Designing a nanobody against a PqqD family protein

A leucine in a strand of the target, a PqqD family protein from Desulfatirhabdium butyrativorans, offered a binder both a hydrophobic side chain and a backbone free to form hydrogen bonds. All structures here were computed, so every effect on binding should be read as a prediction, not a measurement.

Target sequence: MLPFGRRRSATSPVMTRQQALSCVPVKVPSVQATRSESQTVVISYVEPLHPVLSAIRRTFGKAPEGRIRKLELDAMGTSVWDWIDGVATVADLAVRFTERYGVLRQEAELSVSQFLRELGKRGIILLQVPNPLKDPSHGHSE

Starting nanobody: QVQLQESGGGLVQAGGSLRLSCAASGSSLSDYAAGWYRQAPGKQREFVAISGPGGTKYAGSVKGRFTISRDNAKNTVYLQMNSLEPEDTAVYYCNVYQEWFIYWGQGTQVTVSA

Co-folded model of the target and the binder:
């Protein structure tokens, strides 16, 4: 059992900053997205139940159960979501964010990366890591 | 960082068999899904098979002919391909889904002659 806070000191970066910006986000096909009246995106996704209960259910050969969660994006998050097409890299999204909102490139890179990380943690998107010797086909991770 | 190395491709006559291997390093496969995709010339990369904690799935075009398996001790995923047809000719790529990341191998060529 890892105590709260101890895990933060044990990790090295999984990849370089350039590698992270070169990843290509793709939307998880089972995730559903709708529009609110204010034109923001509302994402419906499945989050696993309590970890202990999930482990117990797996012990008895049952599939883990998940809870339906809804996440409403703000206007900026909605824009980034709409730009995810399975081809654009994180860097491409950040450039587009800079052009749309007039923020500094470094701020756009941080904001877009943080947003995508939060979506990834929820199982809403996946990030394709480029192969350094061969570039995987753009947008073909389905 | 996860690295994947495919092997076992080659030239085979229609009706023959091949076994592809995908050795992983940098992460243990026992906790993650791993799969095979293929790309024929002029076509988009298409799903072939996936094996993971939630089970195994196959593309309809290969079901009954291909079998995905894994050897956790060797950290390796296999694709046994039987009853090969010329339409199976493609570069075969393995991948691993680690958390929200997808890692790809470099590919191995499979050519099935009539």
């Amino acid at each position: 059992m890892l105590p709260f806070g101890r895990r933060r000191s044990a990790t090295s970066p999984v990849m370089t900053r350039q590698q992270a910006l070169s990843c290509v986000p793709v939307k998880v096909p089972s995730v559903q997205a709708t529009r609110s009246e204010s034109q923001t995106v509302v994402i419906s996704y499945v989050e696993p139940l309590h970890p202990v209960l999930s482990a117990i259910r797996r012990t008895f050969g049952k599939a883990p159960e998940g809870r339906i969660r809804k996440l409403e994006l703000d206007a900026m998050g909605t824009s980034v979501w709409d730009w995810i097409d399975g081809v654009a890299t994180v860097a491409d999204l950040a450039v587009r964010f800079t052009e749309r909102y007039g923020v500094l490139r470094q701020e756009a890179e941080l904001s877009v990366s943080q947003f995508l990380r939060e979506l990834g943690k929820r199982g809403i998107i996946l990030l394709q890591v480029p192969n350094p010797l061969k570039d995987p086909s753009h947008g073909h991770s389905e | 960082q996860v690295q994947l190395q495919e092997s076992g491709g080659g030239l085979v006559q229609a009706g023959g068999s091949l076994r592809l291997s995908c050795a992983a390093s940098g992460s243990s496969l026992s906790d993650y899904a791993a799969g095979w995709y293929r790309q024929a010339p002029g076509k988009q990369r298409e799903f072939v098979a996936i094996s993971g904690p939630g089970g195994t799935k196959y593309a309809g075009s290969v079901k009954g002919r291909f079998t995905i398996s894994r050897d956790n001790a060797k950290n390796t995923v296999y694709l046994q391909m039987n009853s090969l047809e010329p339409e199976d000719t493609a570069v075969y790529y393995c991948n691993v889904y680690q958390e929200w990341f997808i890692y790809w191998g470099q590919g191995t060529q499979v050519t099935v002659s009539a």

Numbering runs sequentially along each chain, not by an antibody scheme. The nanobody's CDR3 loop initially lay along the target strand, with Trp100 hydrogen-bonded through its backbone to that leucine, Leu127, and Ile102 to both Leu127 and Val129. Each round made swaps in the best nanobody so far, called the parent sequence, and was compared with it.

Round 1. W100E/I102V was predicted to be beneficial. Trp100 had rested against the target's Gly120, Lys121, Leu126 and Leu127. Glu100 gave up much of that packing but formed a salt bridge with target Arg117, while the smaller Val102 preserved the contacts of isoleucine. The pose shifted, bringing binder Phe101 against target Cys23 and Arg117. Charge pairing may have helped, although neither swap was tested alone. Both entered the parent sequence.

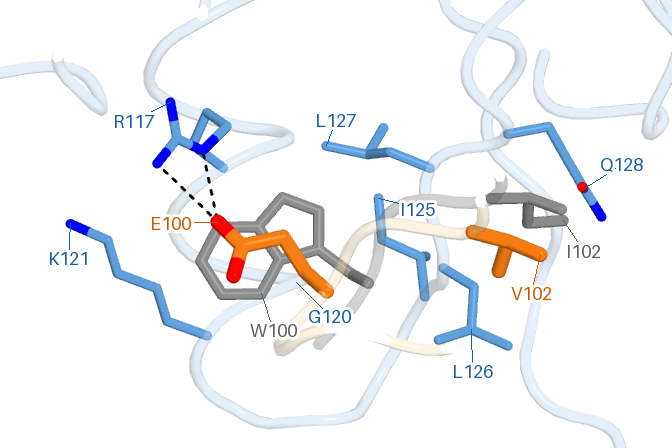
W100E/I102V near target Arg117, Lys121 and Leu127, with old side chains gray, new ones orange and target residues blue. In every panel, a dashed line is a polar contact in that particular model; the discussion ignores those that don't recur across predictions.

Round 2. With Y97Q/V102T, predicted binding was reduced. Gln97 in CDR3 still met target Leu126, as tyrosine had, but Thr102 lost that contact while keeping its backbone bonds. Threonine resembles valine with a hydroxyl in place of one methyl, so both swaps brought polar groups to a hydrophobic spot, a possible cost. Neither was kept.

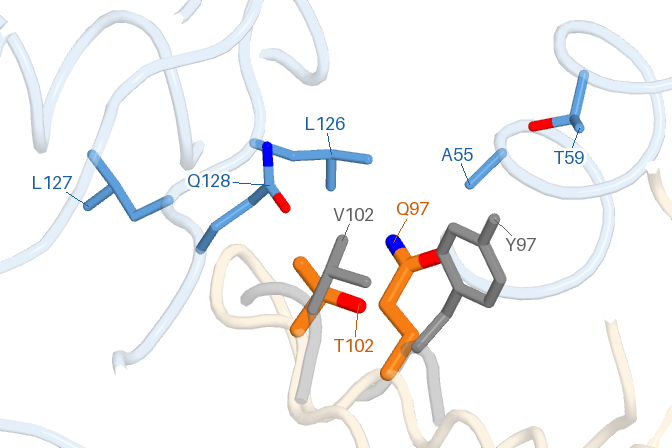
Y97Q/V102T beside target Leu126, Leu127 and Gln128.

Round 3. K57S/V102I/Y103M was expected to hurt considerably. Binder position 57, in CDR2, had no steady contact before or after. Ile102 retained valine's partners, and Met103 lay against target Val129 as tyrosine had. The pose moved and binder Tyr97 reached target Ile56, but these contacts did not explain the loss. The parent sequence stood.

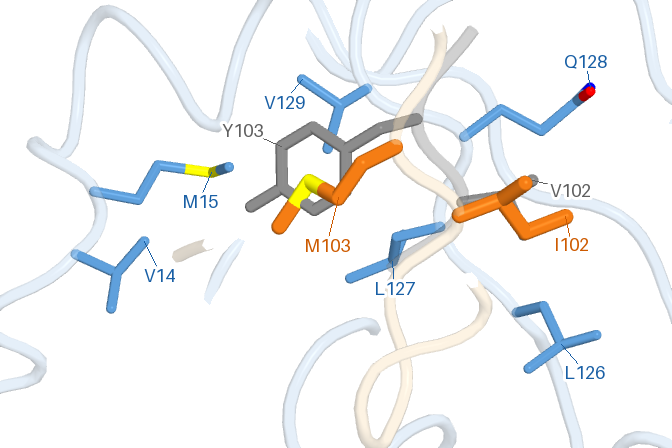
V102I/Y103M near target Met15, Leu126 and Val129.

Round 4. P53I/E99P/F101V/Y103S was predicted to be strongly deleterious, and no reliable pose emerged. Binder Pro53 had made no steady contact and Glu99 only grazed the target, but Phe101 had nestled among target Met15, Cys23, Arg117, Leu127 and Val129. Removing its ring and that of Tyr103, while stiffening CDR3 with proline, plausibly undermined the loop's fit. The variant was dropped.

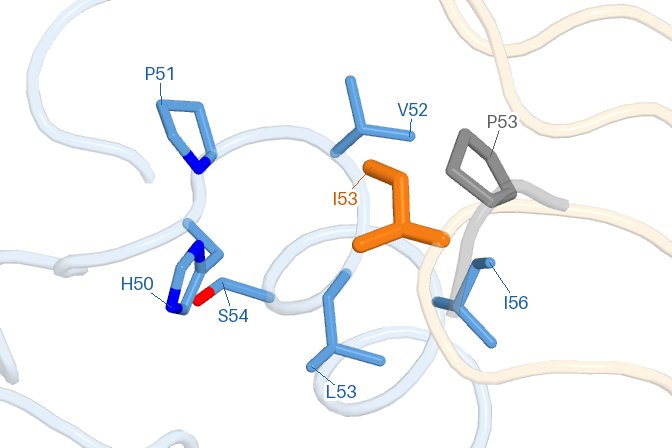
P53I laid onto the earlier design's pose, near target Val52, Leu53 and Ile56.

Round 5. The predicted effect of D31L/Y32L/G52S/V102P was sharply negative, again with no dependable placement. The first three positions, in CDR1 and CDR2, had no steady target partners. Val102, however, had bonded to the target strand through its backbone, and proline lacks the amide hydrogen that such pairing uses. That was a likely liability, though not an isolated one, and the swaps were discarded.

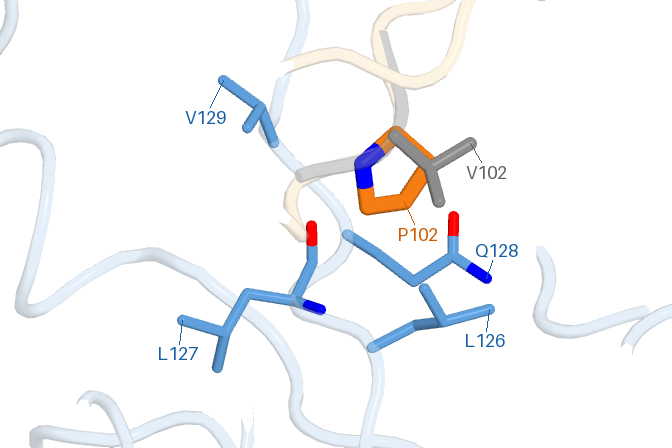
V102P superimposed on the earlier design's pose, beside target Leu126 through Val129.

Round 6. Y97R/V102L was predicted to be roughly neutral. Arg97 took over tyrosine's contact with target Leu126, perhaps through its long aliphatic stem. Leu102 kept the backbone bonds and target Gln128 but lost Leu126, and binder Phe101 slipped away from target Cys23. An aromatic ring at 97 thus appeared dispensable in this combination, but the parent sequence was retained.

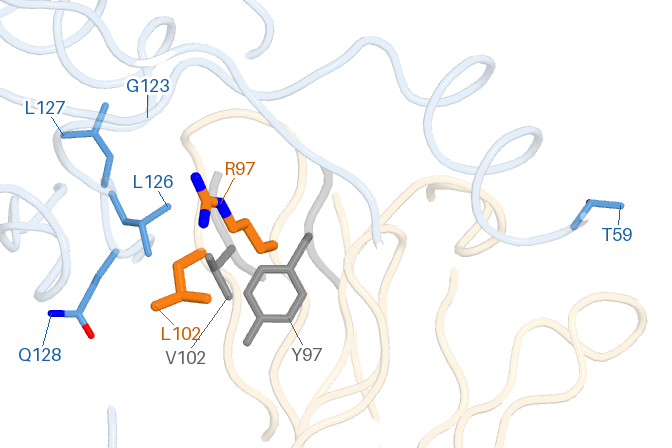
Y97R/V102L near target Thr59, Leu126 and Gln128.

Round 7. Y32L/Y97N was predicted to destabilize the complex severely and left its arrangement uncertain. The short, polar asparagine may have been unable to cover target Leu126 as Tyr97 had. Binder Tyr32 had no steady target contact, so any cost there may have been indirect. Neither swap survived.

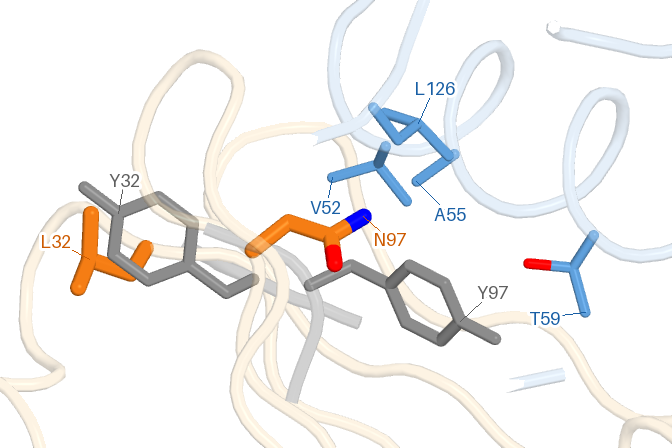
Y32L/Y97N with target Val52, Thr59 and Leu126.

Round 8. Under D31S/Y32M/F101W/Y103D, predicted binding fell steeply, and the nanobody could not be placed with confidence. Tryptophan may have crowded the space Phe101 had filled, while aspartate put a charge where Tyr103 had covered target Val129. The accompanying CDR1 swaps, away from the contacts, could also have contributed. None was adopted.

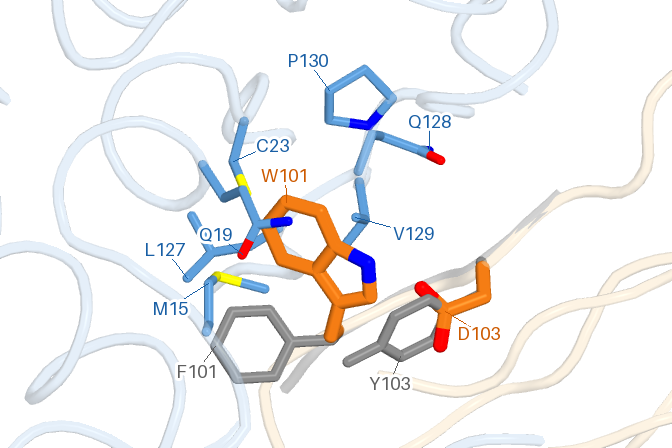
F101W/Y103D overlaid on the earlier design's pose, near target Met15, Cys23 and Val129.

Round 9. Y32F/Y97D/Y103F was expected to hurt badly and produced no trustworthy pose. Binder positions 32 and 103 lost only a hydroxyl, whereas Asp97 replaced the ring on target Leu126 with a carboxylate, which is costly to shield from water. Every variant altering Tyr32 had now lost its pose, though always alongside other swaps. The parent sequence remained in place.

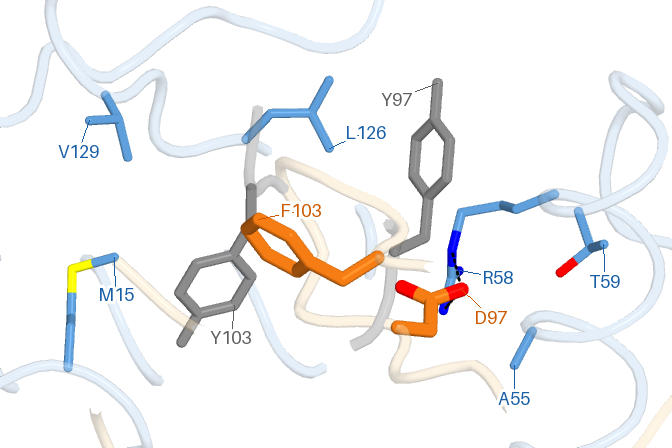
Y97D/Y103F near target Met15, Leu126 and Val129.

Round 10. K57I/Q98L/E100F/F101Y improved predicted binding. Phe100 surrendered the salt bridge but packed against target Arg117, Gly120, Lys121, Leu126 and Leu127, suggesting that a ring on the hydrocarbon portions of these residues could substitute for charge pairing. Tyr101 traded target Arg117 for Pro13, which the previously unengaged position 98 also brushed. In CDR2, binder Ile57 reached target Arg57 and Phe60, where lysine had made no steady contact. The gain belonged to the set, and all four swaps were carried forward.

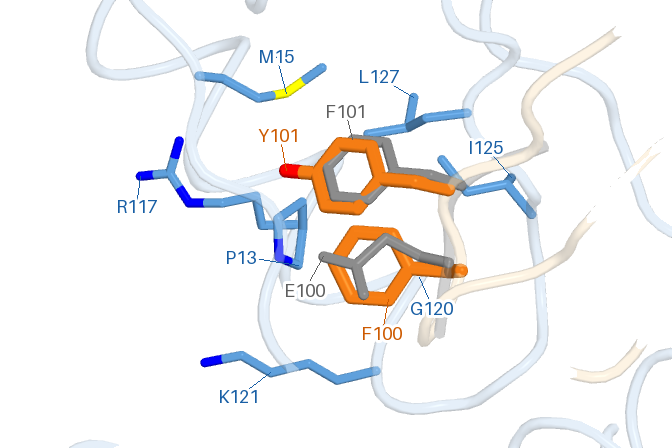
E100F/F101Y among target Pro13, Met15, Arg117, Lys121 and Leu127.

Round 11. For L98G/E99D/Y101W/Y103F, the predicted effect was strongly negative, with no credible pose. Binder Leu98 and Glu99 had only skimmed the target, although glycine could have loosened CDR3. As in round 8, tryptophan at 101 may have been too bulky for the space by target Met15, Cys23 and Leu127. These swaps were set aside.

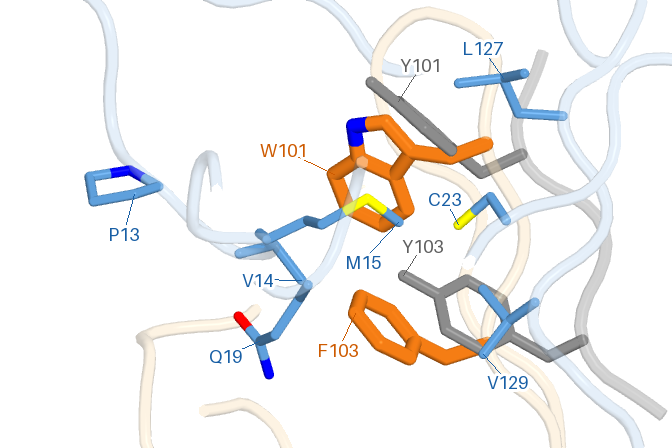
Y101W/Y103F near target Met15, Cys23, Leu127 and Val129.

Round 12. A33P/G52L/G54D was predicted to stabilize the complex. Three small binder residues with little or no contact gained partners on a target helix: Pro33 of CDR1 met Ile56, and in CDR2, Leu52 met Leu53 while Asp54 formed a salt bridge with Arg57. As the pose adjusted, binder Pro53 reached target Leu53 and Phe100 reached Val52, although binder Ile50 left Ile56 and Ile57 left Arg57. Covering the helix's hydrophobic face and pairing its charge probably outweighed those losses. All three joined the parent sequence.

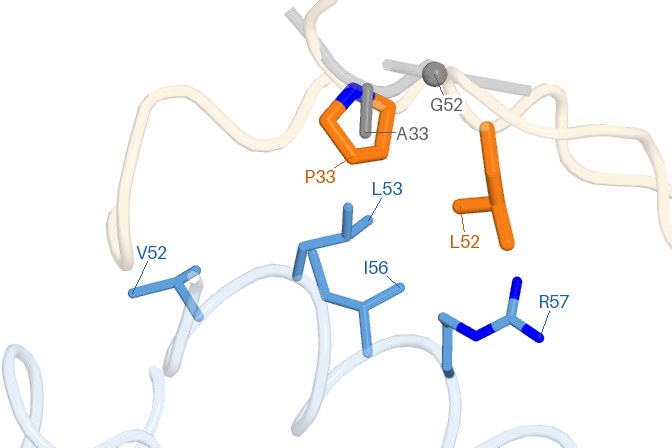
A33P/G52L against target Val52, Leu53, Ile56 and Arg57.

Round 13. Y101F/V102I was predicted to be deleterious. Both CDR3 residues kept their target partners. Elsewhere, binder Tyr103 gained target Met15 and framework Gln106 lost target Asn131. The contacts offered no clear explanation, but the result favored keeping tyrosine and valine as a pair.

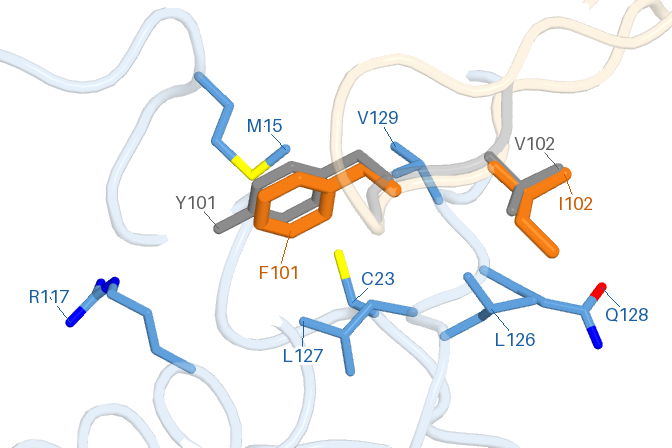
Y101F/V102I beside target Met15, Cys23, Leu126 and Leu127.

Round 14. Predicted binding was greatly reduced by Y97K/Y103N. Tyr97 had spanned target Ile56 and Leu126, linking helix and strand, whereas lysine touched only Ile56. Asn103 still met target Val129 but offered less nonpolar surface. New contacts from binder Glu99 and Tyr101 to target Val14 apparently did not compensate, and both tyrosines stayed.

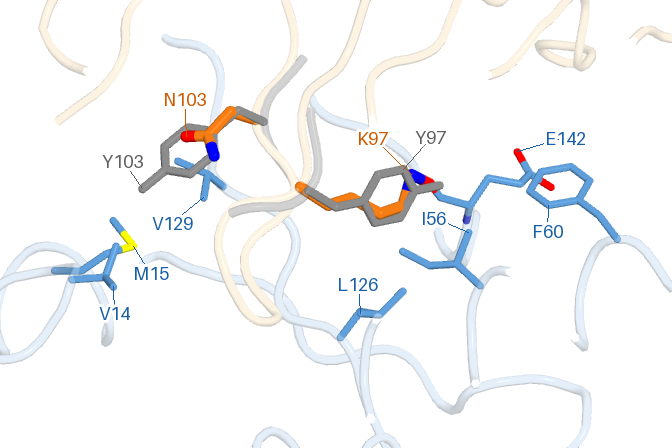
Y97K/Y103N near target Ile56, Leu126 and Val129.

Round 15. D54N/I57V/F100R/Y103F was expected to hurt. Neutral Asn54 lost the salt bridge to target Arg57, and the shorter Val57 no longer reached target Phe60 or Lys62. Arg100 placed a positive charge near target Arg117 and relinquished Val52 and Lys121. Phe103 added target Val14 and Met15, but repulsion and lost contacts presumably dominated. The set was rejected.

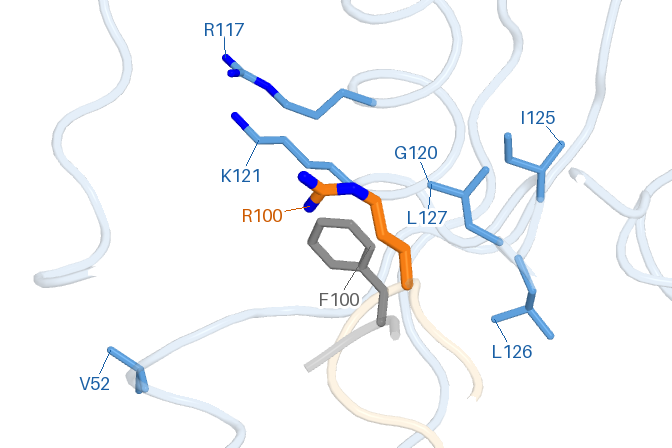
F100R among target Val52, Arg117, Gly120 and Lys121.

Round 16. L52I/Y97Q/F100H/V102L was predicted to destabilize the complex markedly. Binder Ile52 still touched target Leu53, but the smaller, more polar His100 lost target Val52, Arg117 and Lys121. Gln97 and Leu102 both let go of target Leu126, though Gln97 gained Val52. The backbone bonds persisted, suggesting that they were insufficient without the surrounding packing. Nothing was carried forward.

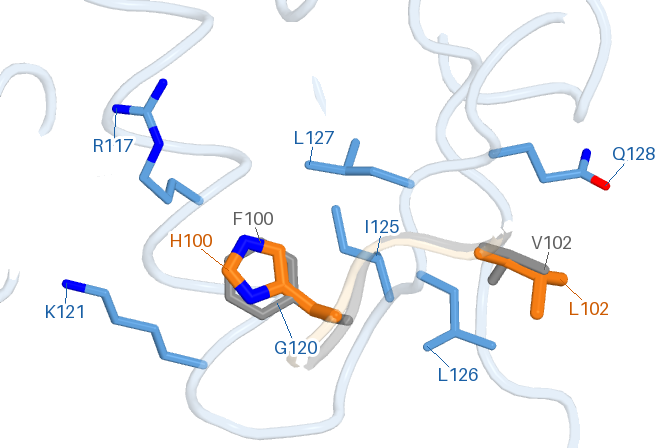
F100H/V102L near target Arg117, Lys121, Leu126 and Leu127.

Round 17. The predicted effect of D54E/V102A was negative. Glu54 kept the charge but merely grazed target Leu53 and Arg57, so the salt bridge seemed to depend on side-chain length. Ala102 maintained the backbone bonds but fell short of target Leu126, and binder Phe100 and Gln106 also shed contacts. Both swaps were discarded.

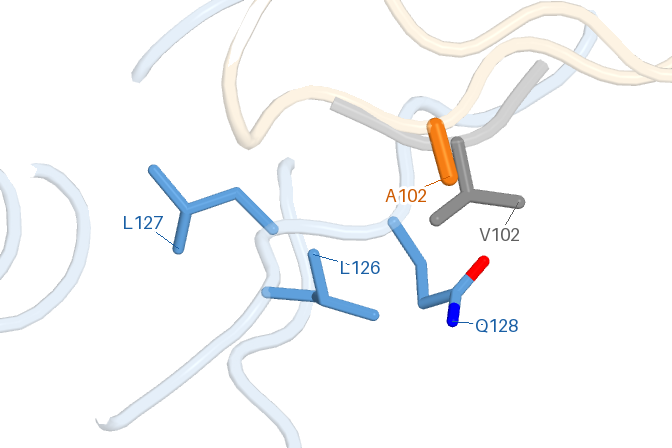
V102A beside target Leu126, Leu127 and Gln128.

The best design was therefore that of round 12, which differed from the start by A33P/G52L/G54D/K57I/Q98L/W100F/F101Y/I102V. It had a confidently modeled interface and greatly improved predicted binding.

Final nanobody: QVQLQESGGGLVQAGGSLRLSCAASGSSLSDYPAGWYRQAPGKQREFVAISLPDGTIYAGSVKGRFTISRDNAKNTVYLQMNSLEPEDTAVYYCNVYLEFYVYWGQGTQVTVSA

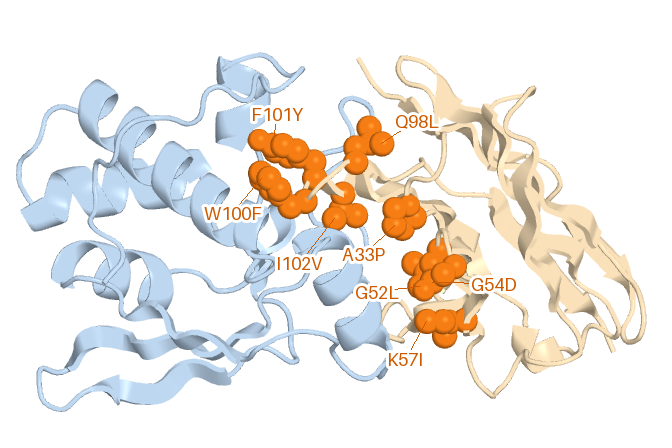
The final complex, with the target pale blue, the binder pale orange and side chains that differ from the start as orange spheres.

The predictions favored a CDR3 whose backbone at 100 and 102 paired with target Leu127 and Val129, supported by close packing. That meant phenylalanine at 100 against Arg117 and Lys121, tyrosine at 101 by Met15 and Cys23, and compact valine at 102 on Leu126. Tyrosine suited 97, between target Ile56 and Leu126, and 103, over Val129. On the helix running through target Leu53, Ile56 and Phe60, they favored nonpolar Pro33, Leu52 and Ile57 in the binder, with Asp54 pairing with target Arg57.

They disfavored short polar residues at binder positions 97 and 103, positive charge at 100, tryptophan at 101, proline at 102 and replacement of Tyr32. Because swaps always came in groups, these preferences were best supported in the combinations tried.